Nanobody variants against the damage-inducible protein DinB

The target is damage-inducible protein DinB from Spirochaetota, possibly just one domain of it. The nanobody sits on a mostly helical surface with adjoining loops.

Target sequence: MDTQTIKLLAEYNATANGSMNAFFTTLSDEQWKKEFRGFFNSLKSMCNHVYIGDFNWLKRFSGLRKFGFIENPIFERNIKFDETVADSVKDFIAMRNALDSRISRFADEVKTEDLDKDLIYLDSHGNEYRRNFGGLILHMFNHETHHRGMISLYLEELGIANDYSNLAAIL

Starting nanobody: EVQLVESGGGLVQPGRSLTLSCAASGSISRFDLMGWYRQAPGKQRELVAAILDGGIRYADSVKGRFTISRDNAKNSIYLQMNSLRPEDTALYYCARITARYTLTIYWGQGTQVTVSS

Folding the sequences together gives this model.
């Protein structure tokens, strides 16, 4: 894992989420909230879950050392795992874009010497962990990719052909 | 600044076909959403079709009759409109939506489609 890989993952994150957000502008409120059979049973619930995951990971990462990415009003909140942070698709698009800007700034700030350090952090239940910092960054992006696959399936169920798997297109 | 220019509108009889084209003045990222919207007299502008790097969406009223396509080498999108109906009569707009970090919508000038006997 090197810093160029992290910058590539952040670039793809912004590109893929931007593409998803563009299609989300075409959704009705009914489609955004439509329930399917999955654990995260709507586009709304799944997109909120991914946002909350990324938000909380960025806050944990700020515990490694002083970072500039965290100096933004969006991080003045404490967000719970099961919270709905965006009820409307319009609000979600704005929030996702703002968070992706912070993720990209974080990726630009990460240095090679950070990647081999351990981060001490708490999970949502208050359990303490100590894990490799570079690996946790990879985990955040891997978690997003996992859920983008699920979002893609829900869009297909709505009759919307899509593909959010093509990282190679930005190489 | 990229500009969008629509063409191919006109007057046609019901049941006939038209192809609309939208040419961009510069390169359009494969990650930008391109779309066709329409506005009939006295109605709000509505989505007709949208395309993004393998992803396609159609309004329910046009599914099976209209096909959107994209040629990135020519910086163009197309709308093949088959089995045209009087209710398809509208001013058709090309749109480019960029949503990376900031949502921005760019509109063309529109091309008129009139379906009448």
């Amino acid at each position: 894992m090197d810093t160029q890989t992290i910058k590539l993952l952040a670039e793809y994150n912004a590109t893929a989420n931007g593409s998803m957000n563009a299609f989300f502008t075409t959704l009705s409120d009914e489609q955004w909230k439509k329930e399917f059979r999955g654990f995260f049973n709507s586009l709304k619930s799944m997109c909120n879950h991914v946002y909350i995951g990324d938000f909380n990971w960025l806050k944990r990462f700020s515990g490694l050392r002083k970072f500039g990415f965290i100096e933004n009003p969006i991080f003045e909140r404490n967000i719970k795992f099961d919270e709905t942070v965006a009820d409307s698709v319009k609000d979600f698009i704005a929030m996702r874009n703002a968070l992706d800007s912070r993720i990209s700034r974080f990726a630009d700030e990460v240095k090679t010497e950070d990647l081999d350090k351990d981060l001490i952090y708490l999970d949502s239940h208050g359990n303490e962990y100590r894990r490799n910092f570079g690996g946790l960054i990879l985990h955040m992006f891997n978690h997003e990719t996992h859920h983008r696959g699920m979002i893609s399936l829900y869009l297909e169920e709505l009759g919307i052909a899509n593909d959010y798997s093509n990282l190679a297109a930005i190489l | 600044e990229v500009q969008l220019v629509e063409s191919g509108g006109g007057l046609v009889q019901p049941g006939r076909s038209l192809t609309l084209s939208c040419a961009a003045s510069g390169s359009i990222s494969r990650f930008d959403l391109m779309g066709w919207y329409r506005q009939a007299p006295g109605k709000q502008r509505e989505l007709v079709a949208a395309i993004l790097d393998g992803g396609i969406r159609y309004a329910d009223s046009v599914k099976g009759r209209f096909t959107i396509s994209r040629d990135n080498a020519k910086n163009s999108i197309y709308l093949q409109m088959n089995s045209l109906r009087p209710e398809d009569t509208a001013l058709y707009y090309c749109a480019r939506i960029t949503a990376r970090y900031t949502l921005t919508i760019y509109w063309g000038q529109g091309t008129q489609v009139t379906v009448s006997s």

Numbering runs sequentially along each chain, without an antibody scheme. All structures and outcomes here are computed predictions, with no binding measurements behind them.

At the start, the nanobody's Phe31 (CDR1) rests on target Thr15, Ala169 and Ile170, while its Leu33 (CDR1) and Leu52 (CDR2) meet target Phe23. Its Arg57 (CDR2) hydrogen-bonds to target Thr26 and Gln31, and CDR3 spans the helices carrying target Ala14 and Ser104. Every change below is in the nanobody.

1. The first variant combines Gly55→Asn and Ile56→Thr in CDR2 with Tyr101→Phe in CDR3. Gly55 and Ile56 graze target Phe23 and Ala161, while Tyr101 lies against target Ala14, Asp100, Ser101 and Ser104, hydrogen-bonding to the last. The modelled interface holds about level, and the starting design stays. Asn55 settles against target Phe23, Ala161 and Asn162. Phe101 keeps the ring's contacts, loses the Ser104 bond and gains a backbone bond to target Asn97, so gains and losses may cancel.

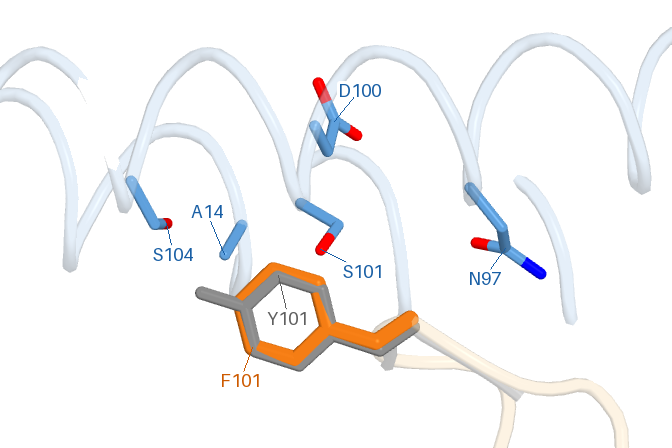
Tyr101→Phe, with the old side chain gray, the new one orange, and target Ala14, Asn97, Asp100, Ser101 and Ser104 blue. Each close-up shows one of several predicted models, with close polar atoms joined by dashes; the discussion ignores those that don't recur across predictions.

2. Next come Gly54→Arg and Ile56→Thr in CDR2, with Thr104→Tyr in CDR3. Gly54 skims target Ala161 and Asn162, Ile56 skims Phe23 and Ala161, and Thr104 has no lasting contact. The modelled interface improves, and all three changes carry forward. Arg54 extends its light contact to target Asp163, Thr56 brushes Phe23 and Ile160, and Tyr104 finds no steady partner. A positive charge near Asp163 may help, but no single change can be credited.

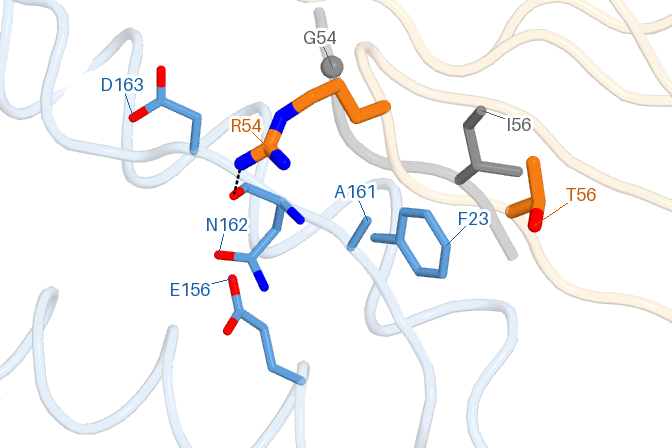
Gly54→Arg and Ile56→Thr beside target Phe23, Glu156, Ala161, Asn162 and Asp163.

3. Arg57→Leu replaces a residue that lies on target Thr26 and hydrogen-bonds to its backbone. Against variant 2, the modelled interface deteriorates, so arginine stays. Leucine still touches Thr26, but its side chain cannot donate a hydrogen bond, which probably explains the loss.

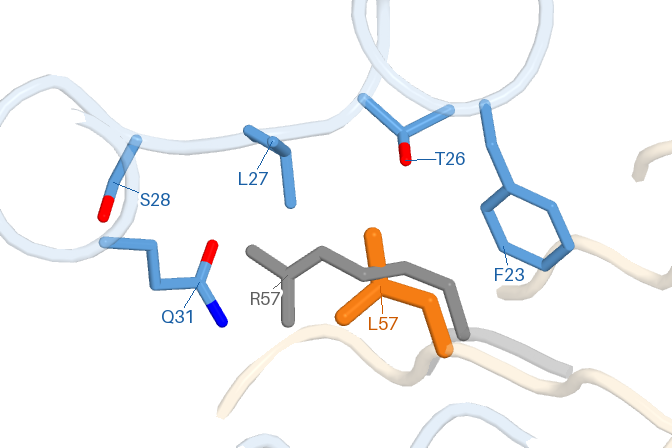
Arg57→Leu near target Phe23, Thr26 and Gln31.

4. Leu52→Phe, Asp53→Thr and Arg57→Trp all fall in CDR2. Leu52 contacts target Ser19 and Phe23, Asp53 sits near the like-charged target Asp163, and Arg57 bonds to Thr26. The modelled interface deteriorates sharply, and the nanobody can no longer be placed reliably. Two bulky rings may crowd the site, outweighing any relief of charge repulsion.

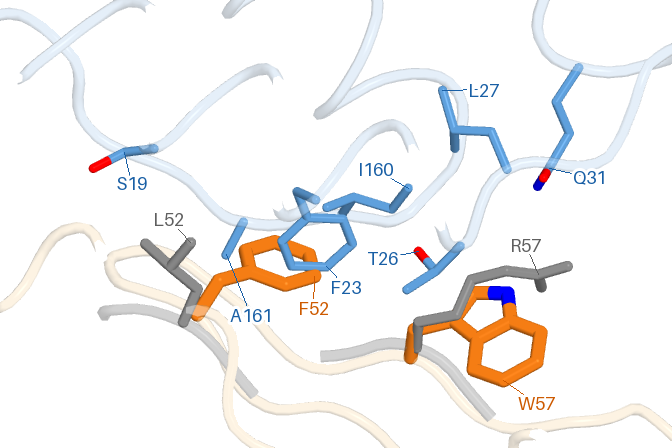
Arg57→Trp and Leu52→Phe laid onto the earlier design's pose, near target Ser19, Phe23 and Thr26.

5. This variant joins Arg30→Leu and Leu33→Ser in CDR1 to Gly55→Ile. Arg30 rests on target Ala169, Leu33 covers Ala22 and Phe23, and Gly55 grazes Phe23 and Ala161. A large deterioration follows, with no dependable model of the complex. Serine could leave the hydrophobic patch uncovered, or isoleucine could strain the loop at the former glycine.

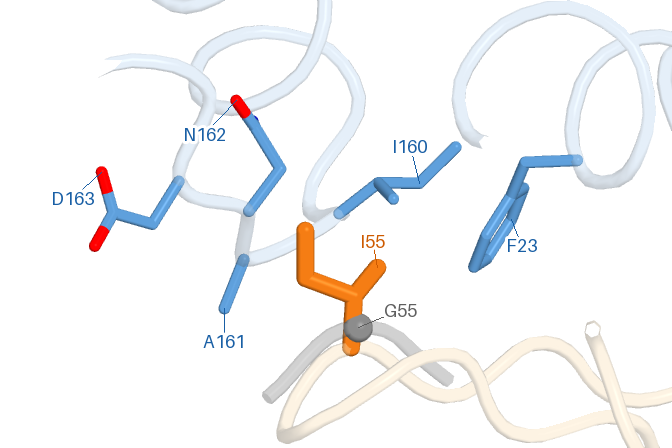
Gly55→Ile overlaid on the earlier design's pose, with target Phe23 and Ile160 through Asp163.

6. Tyr101→Gln alone exchanges the ring lying across target Ala14, Asp100, Ser101 and Ser104 for a flexible amide. The modelled interface deteriorates greatly, leaving the binding orientation uncertain. Glutamine can still form hydrogen bonds, so the missing ingredient is probably the broad aromatic surface.

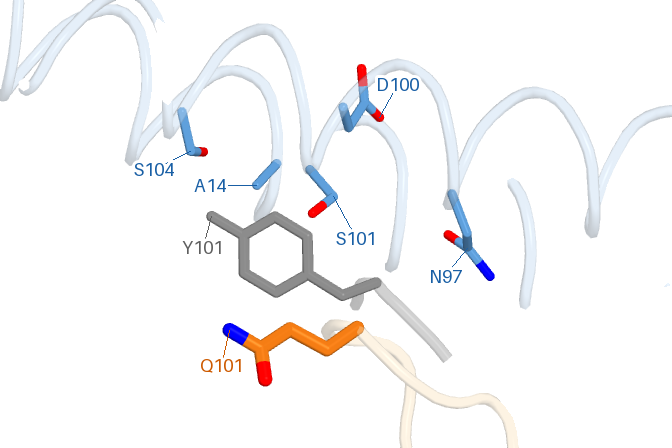
Tyr101→Gln among target Ala14, Asn97, Asp100, Ser101 and Ser104.

7. Arg54→Thr and Gly55→Asn alter two light contacts around target Ala161, while Tyr101→Phe removes the hydroxyl that bonds to target Ser104. Here the modelled interface deteriorates steeply, and no convincing arrangement emerges. Variant 1 tolerates Asn55 and Phe101, so the differences at nanobody positions 54 and 104 may matter, though no contacts show how.

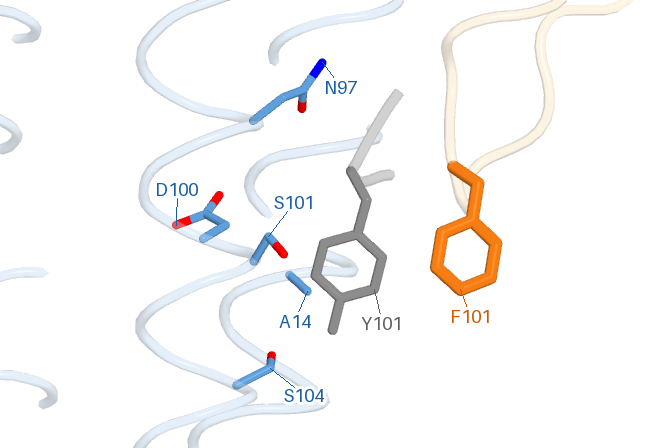
Tyr101→Phe laid onto the earlier design's pose, beside target Ala14, Asp100 and Ser104.

8. Arg57→Glu comes with Ile97→Phe and Arg100→Lys in CDR3. The original residues touch target Thr26, Ala22 and Ala14, respectively. The modelled interface deteriorates severely, and its new contacts cannot be trusted. Glutamate cannot donate arginine's hydrogen bond, and phenylalanine may be too large against Ala22; either could contribute.

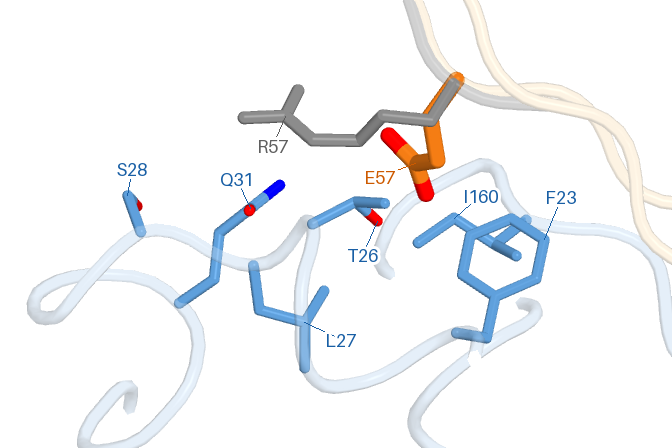
Arg57→Glu superimposed on the earlier design's pose, near target Thr26, Gln31 and Ile160.

9. Leu33→His, Arg57→Ile and Arg100→Tyr touch all three CDRs. Leu33 covers target Ala22 and Phe23, Arg57 bonds to Thr26, and Arg100 leans on Ala14. The result is a major deterioration of the modelled interface, with no settled placement. Isoleucine lacks a side-chain donor, like leucine in variant 3, and a polar histidine may suit the hydrophobic patch poorly.

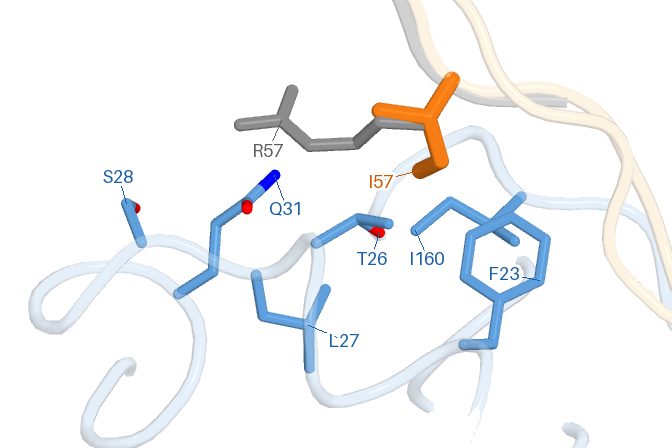
Arg57→Ile set on the earlier design's pose, with target Phe23, Thr26 and Gln31.

10. Gly55→Ala, Thr56→Arg and Arg57→Gly rewrite consecutive CDR2 positions. Gly55 and Thr56 brush target Phe23 and the nearby loop, while Arg57 holds Thr26. The modelled interface deteriorates heavily and loses a well-defined geometry. Removing the Arg57 side chain is a plausible cause, and an arginine one position earlier does not appear to substitute in this combination.

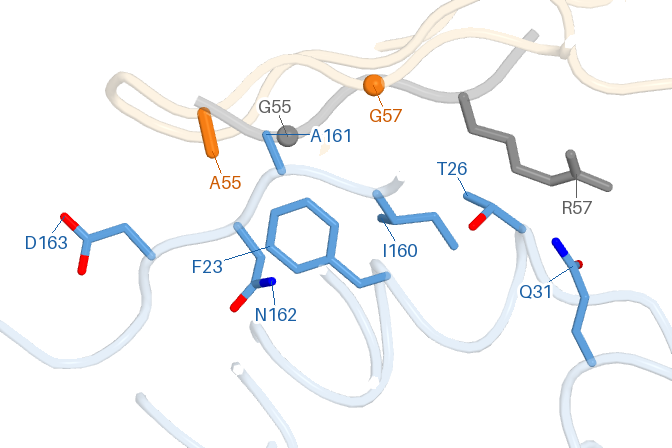
Arg57→Gly and Gly55→Ala beside target Phe23, Thr26, Gln31 and Ala161.

11. Leu33→Asp, Thr56→Ser and Tyr101→His are made together. Leu33 sits on target Ala22 and Phe23, Thr56 grazes Phe23 and Ile160, and Tyr101 bridges Ala14 and Ser104. The modelled interface deteriorates by a wide margin, with no reliable docking. Burying a charge on the hydrophobic patch is likely costly, and histidine offers a smaller, more polar ring than tyrosine.

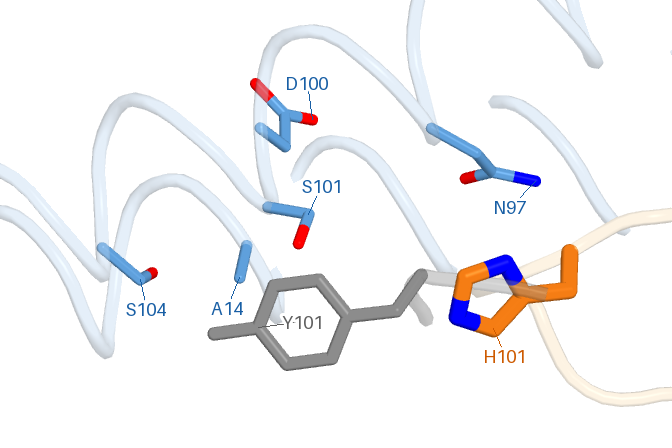
Tyr101→His overlaid on the earlier design's pose, among target Ala14, Asp100 and Ser104.

12. Leu52→Ile accompanies Arg54→Gly and Tyr101→Phe. Leu52 meets target Ser19 and Phe23, Arg54 skims Ala161 through Asp163, and Tyr101 bonds to Ser104. The modelled interface deteriorates drastically, and variant 2 remains the best design so far. With the placement uncertain, contacts offer no explanation. Gly54 and Phe101 coexist in variant 1, so their effect may depend on the surrounding sequence.

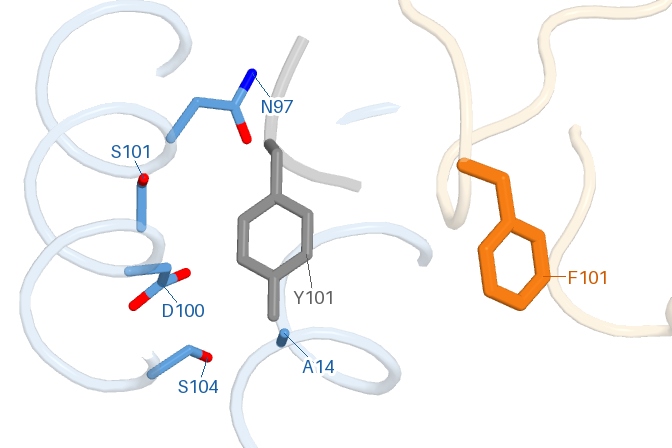
Tyr101→Phe placed on the earlier design's pose, near target Ala14, Asn97 and Ser104.

13. Thr56→Tyr enlarges a CDR2 residue that only brushes target Phe23 and Ile160. The modelled interface improves greatly, making this the best design so far. Tyr56 lies against target Ala161, and the two form a backbone-to-backbone hydrogen bond. In CDR3, nanobody Leu103 also gains contact with target Ile93. The new bond does not use the hydroxyl, so the ring probably helps by seating CDR2 against the target loop.

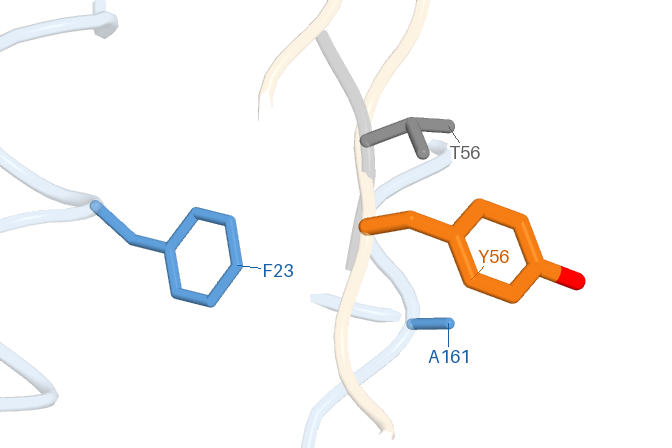
Thr56→Tyr beside target Phe23 and Ala161.

14. Thr102→Ile changes a CDR3 residue in faint contact with target Asn97. Relative to variant 13, the modelled interface deteriorates, so threonine stays. Ile102 touches Asn97 just as lightly, while nanobody Arg54 gains packing and a backbone hydrogen bond with target Asp163. These contacts do not explain the decline.

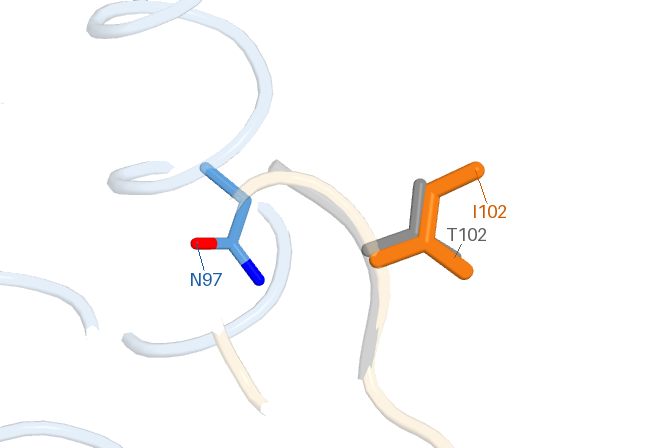
Thr102→Ile next to target Asn97.

15. This variant carries Arg30→Lys, Tyr56→Gly and Tyr101→Asn. Arg30 now only grazes target Asn166 and Ala169, Tyr56 holds Ala161, and Tyr101 bonds to both Asn97 and Ser104. A steep deterioration of the modelled interface leaves no credible arrangement. Losing both rings is the likely reason, in line with the single changes in variants 6 and 13.

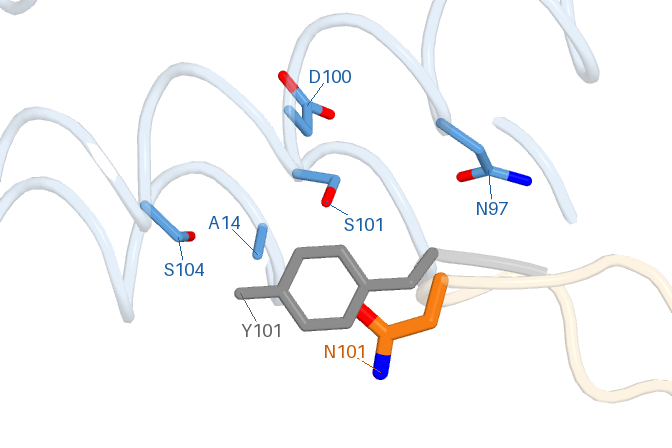
Tyr101→Asn among target Ala14, Asn97, Asp100, Ser101 and Ser104.

16. Leu52→Ile, now alone, shifts the branch point of the side chain facing target Ser19 and Phe23. The modelled interface is essentially unchanged in quality, and variant 13 stays. Ile52 keeps both contacts, although nanobody Leu103 loses target Ile93. Either aliphatic shape seems to fit, so this change alone is unlikely to explain variant 12.

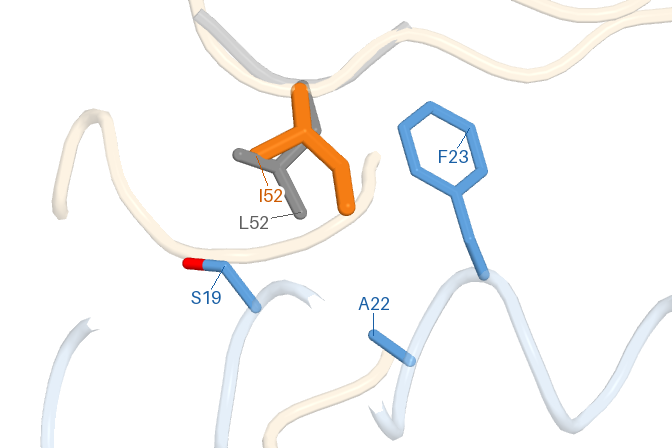
Leu52→Ile against target Ser19, Ala22 and Phe23.

17. Leu33→Tyr, Tyr56→Ile and Tyr101→Leu add one ring and remove two. Leu33 covers target Ala22 and Phe23, Tyr56 pairs with Ala161, and Tyr101 lies between Ala14 and Ser104. The modelled interface deteriorates sharply, with no trustworthy placement. Tyrosine may overfill position 33, and branched side chains probably cannot reproduce the flat surfaces at 56 and 101.

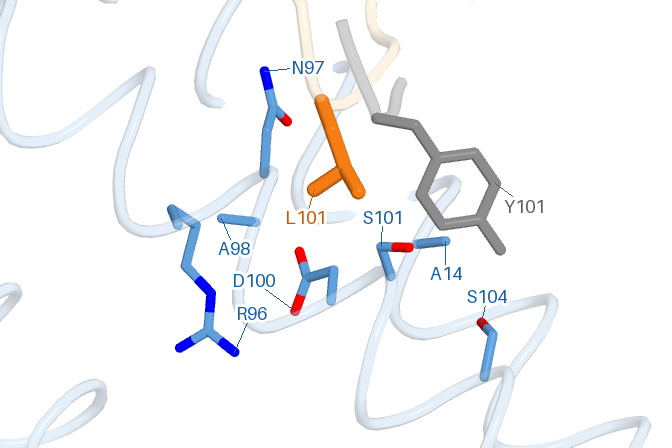
Tyr101→Leu laid onto the earlier design's pose, near target Ala14, Asn97, Asp100 and Ser104.

The best design overall is variant 13, whose modelled interface is confidently placed and far better than the starting one. It differs from the start by Gly54→Arg, Ile56→Tyr and Thr104→Tyr.

Final nanobody: EVQLVESGGGLVQPGRSLTLSCAASGSISRFDLMGWYRQAPGKQRELVAAILDRGYRYADSVKGRFTISRDNAKNSIYLQMNSLRPEDTALYYCARITARYTLYIYWGQGTQVTVSS

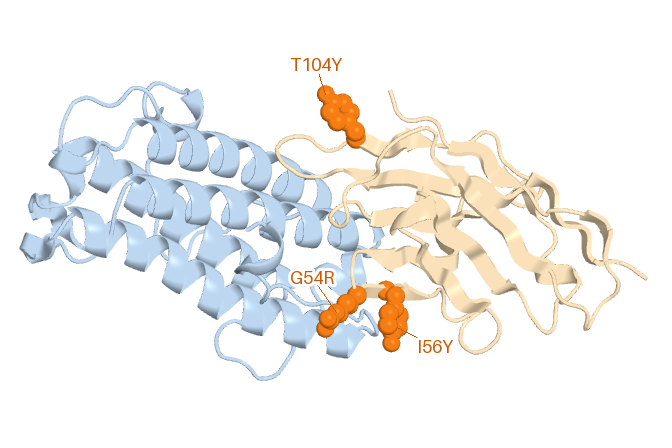
The final complex, with the target pale blue, the nanobody pale orange and the side chains that differ from the start as orange spheres.

For this target, the predictions favor a hydrophobic center flanked by aromatic and hydrogen-bonding residues. Medium aliphatic side chains at nanobody positions 33 and 52 cover target Ser19, Ala22 and Phe23, with leucine or isoleucine acceptable at 52. Tyrosine at 56, against target Ala161, gives the clearest single gain, and arginine at 57 supplies hydrogen bonds to target Thr26 and Gln31. Position 101 favors tyrosine between target Ala14 and Ser104, with phenylalanine tolerated in only one combination. Nanobody Phe31, Leu47, Ala99 and Leu103 also make contacts, but their preferences are untested.

The predictions argue against leucine at 57, glutamine at 101 and isoleucine at 102. Other replacements of Arg57, and polar, charged or bulky residues at 33, also look best avoided, though that evidence comes only from combined changes.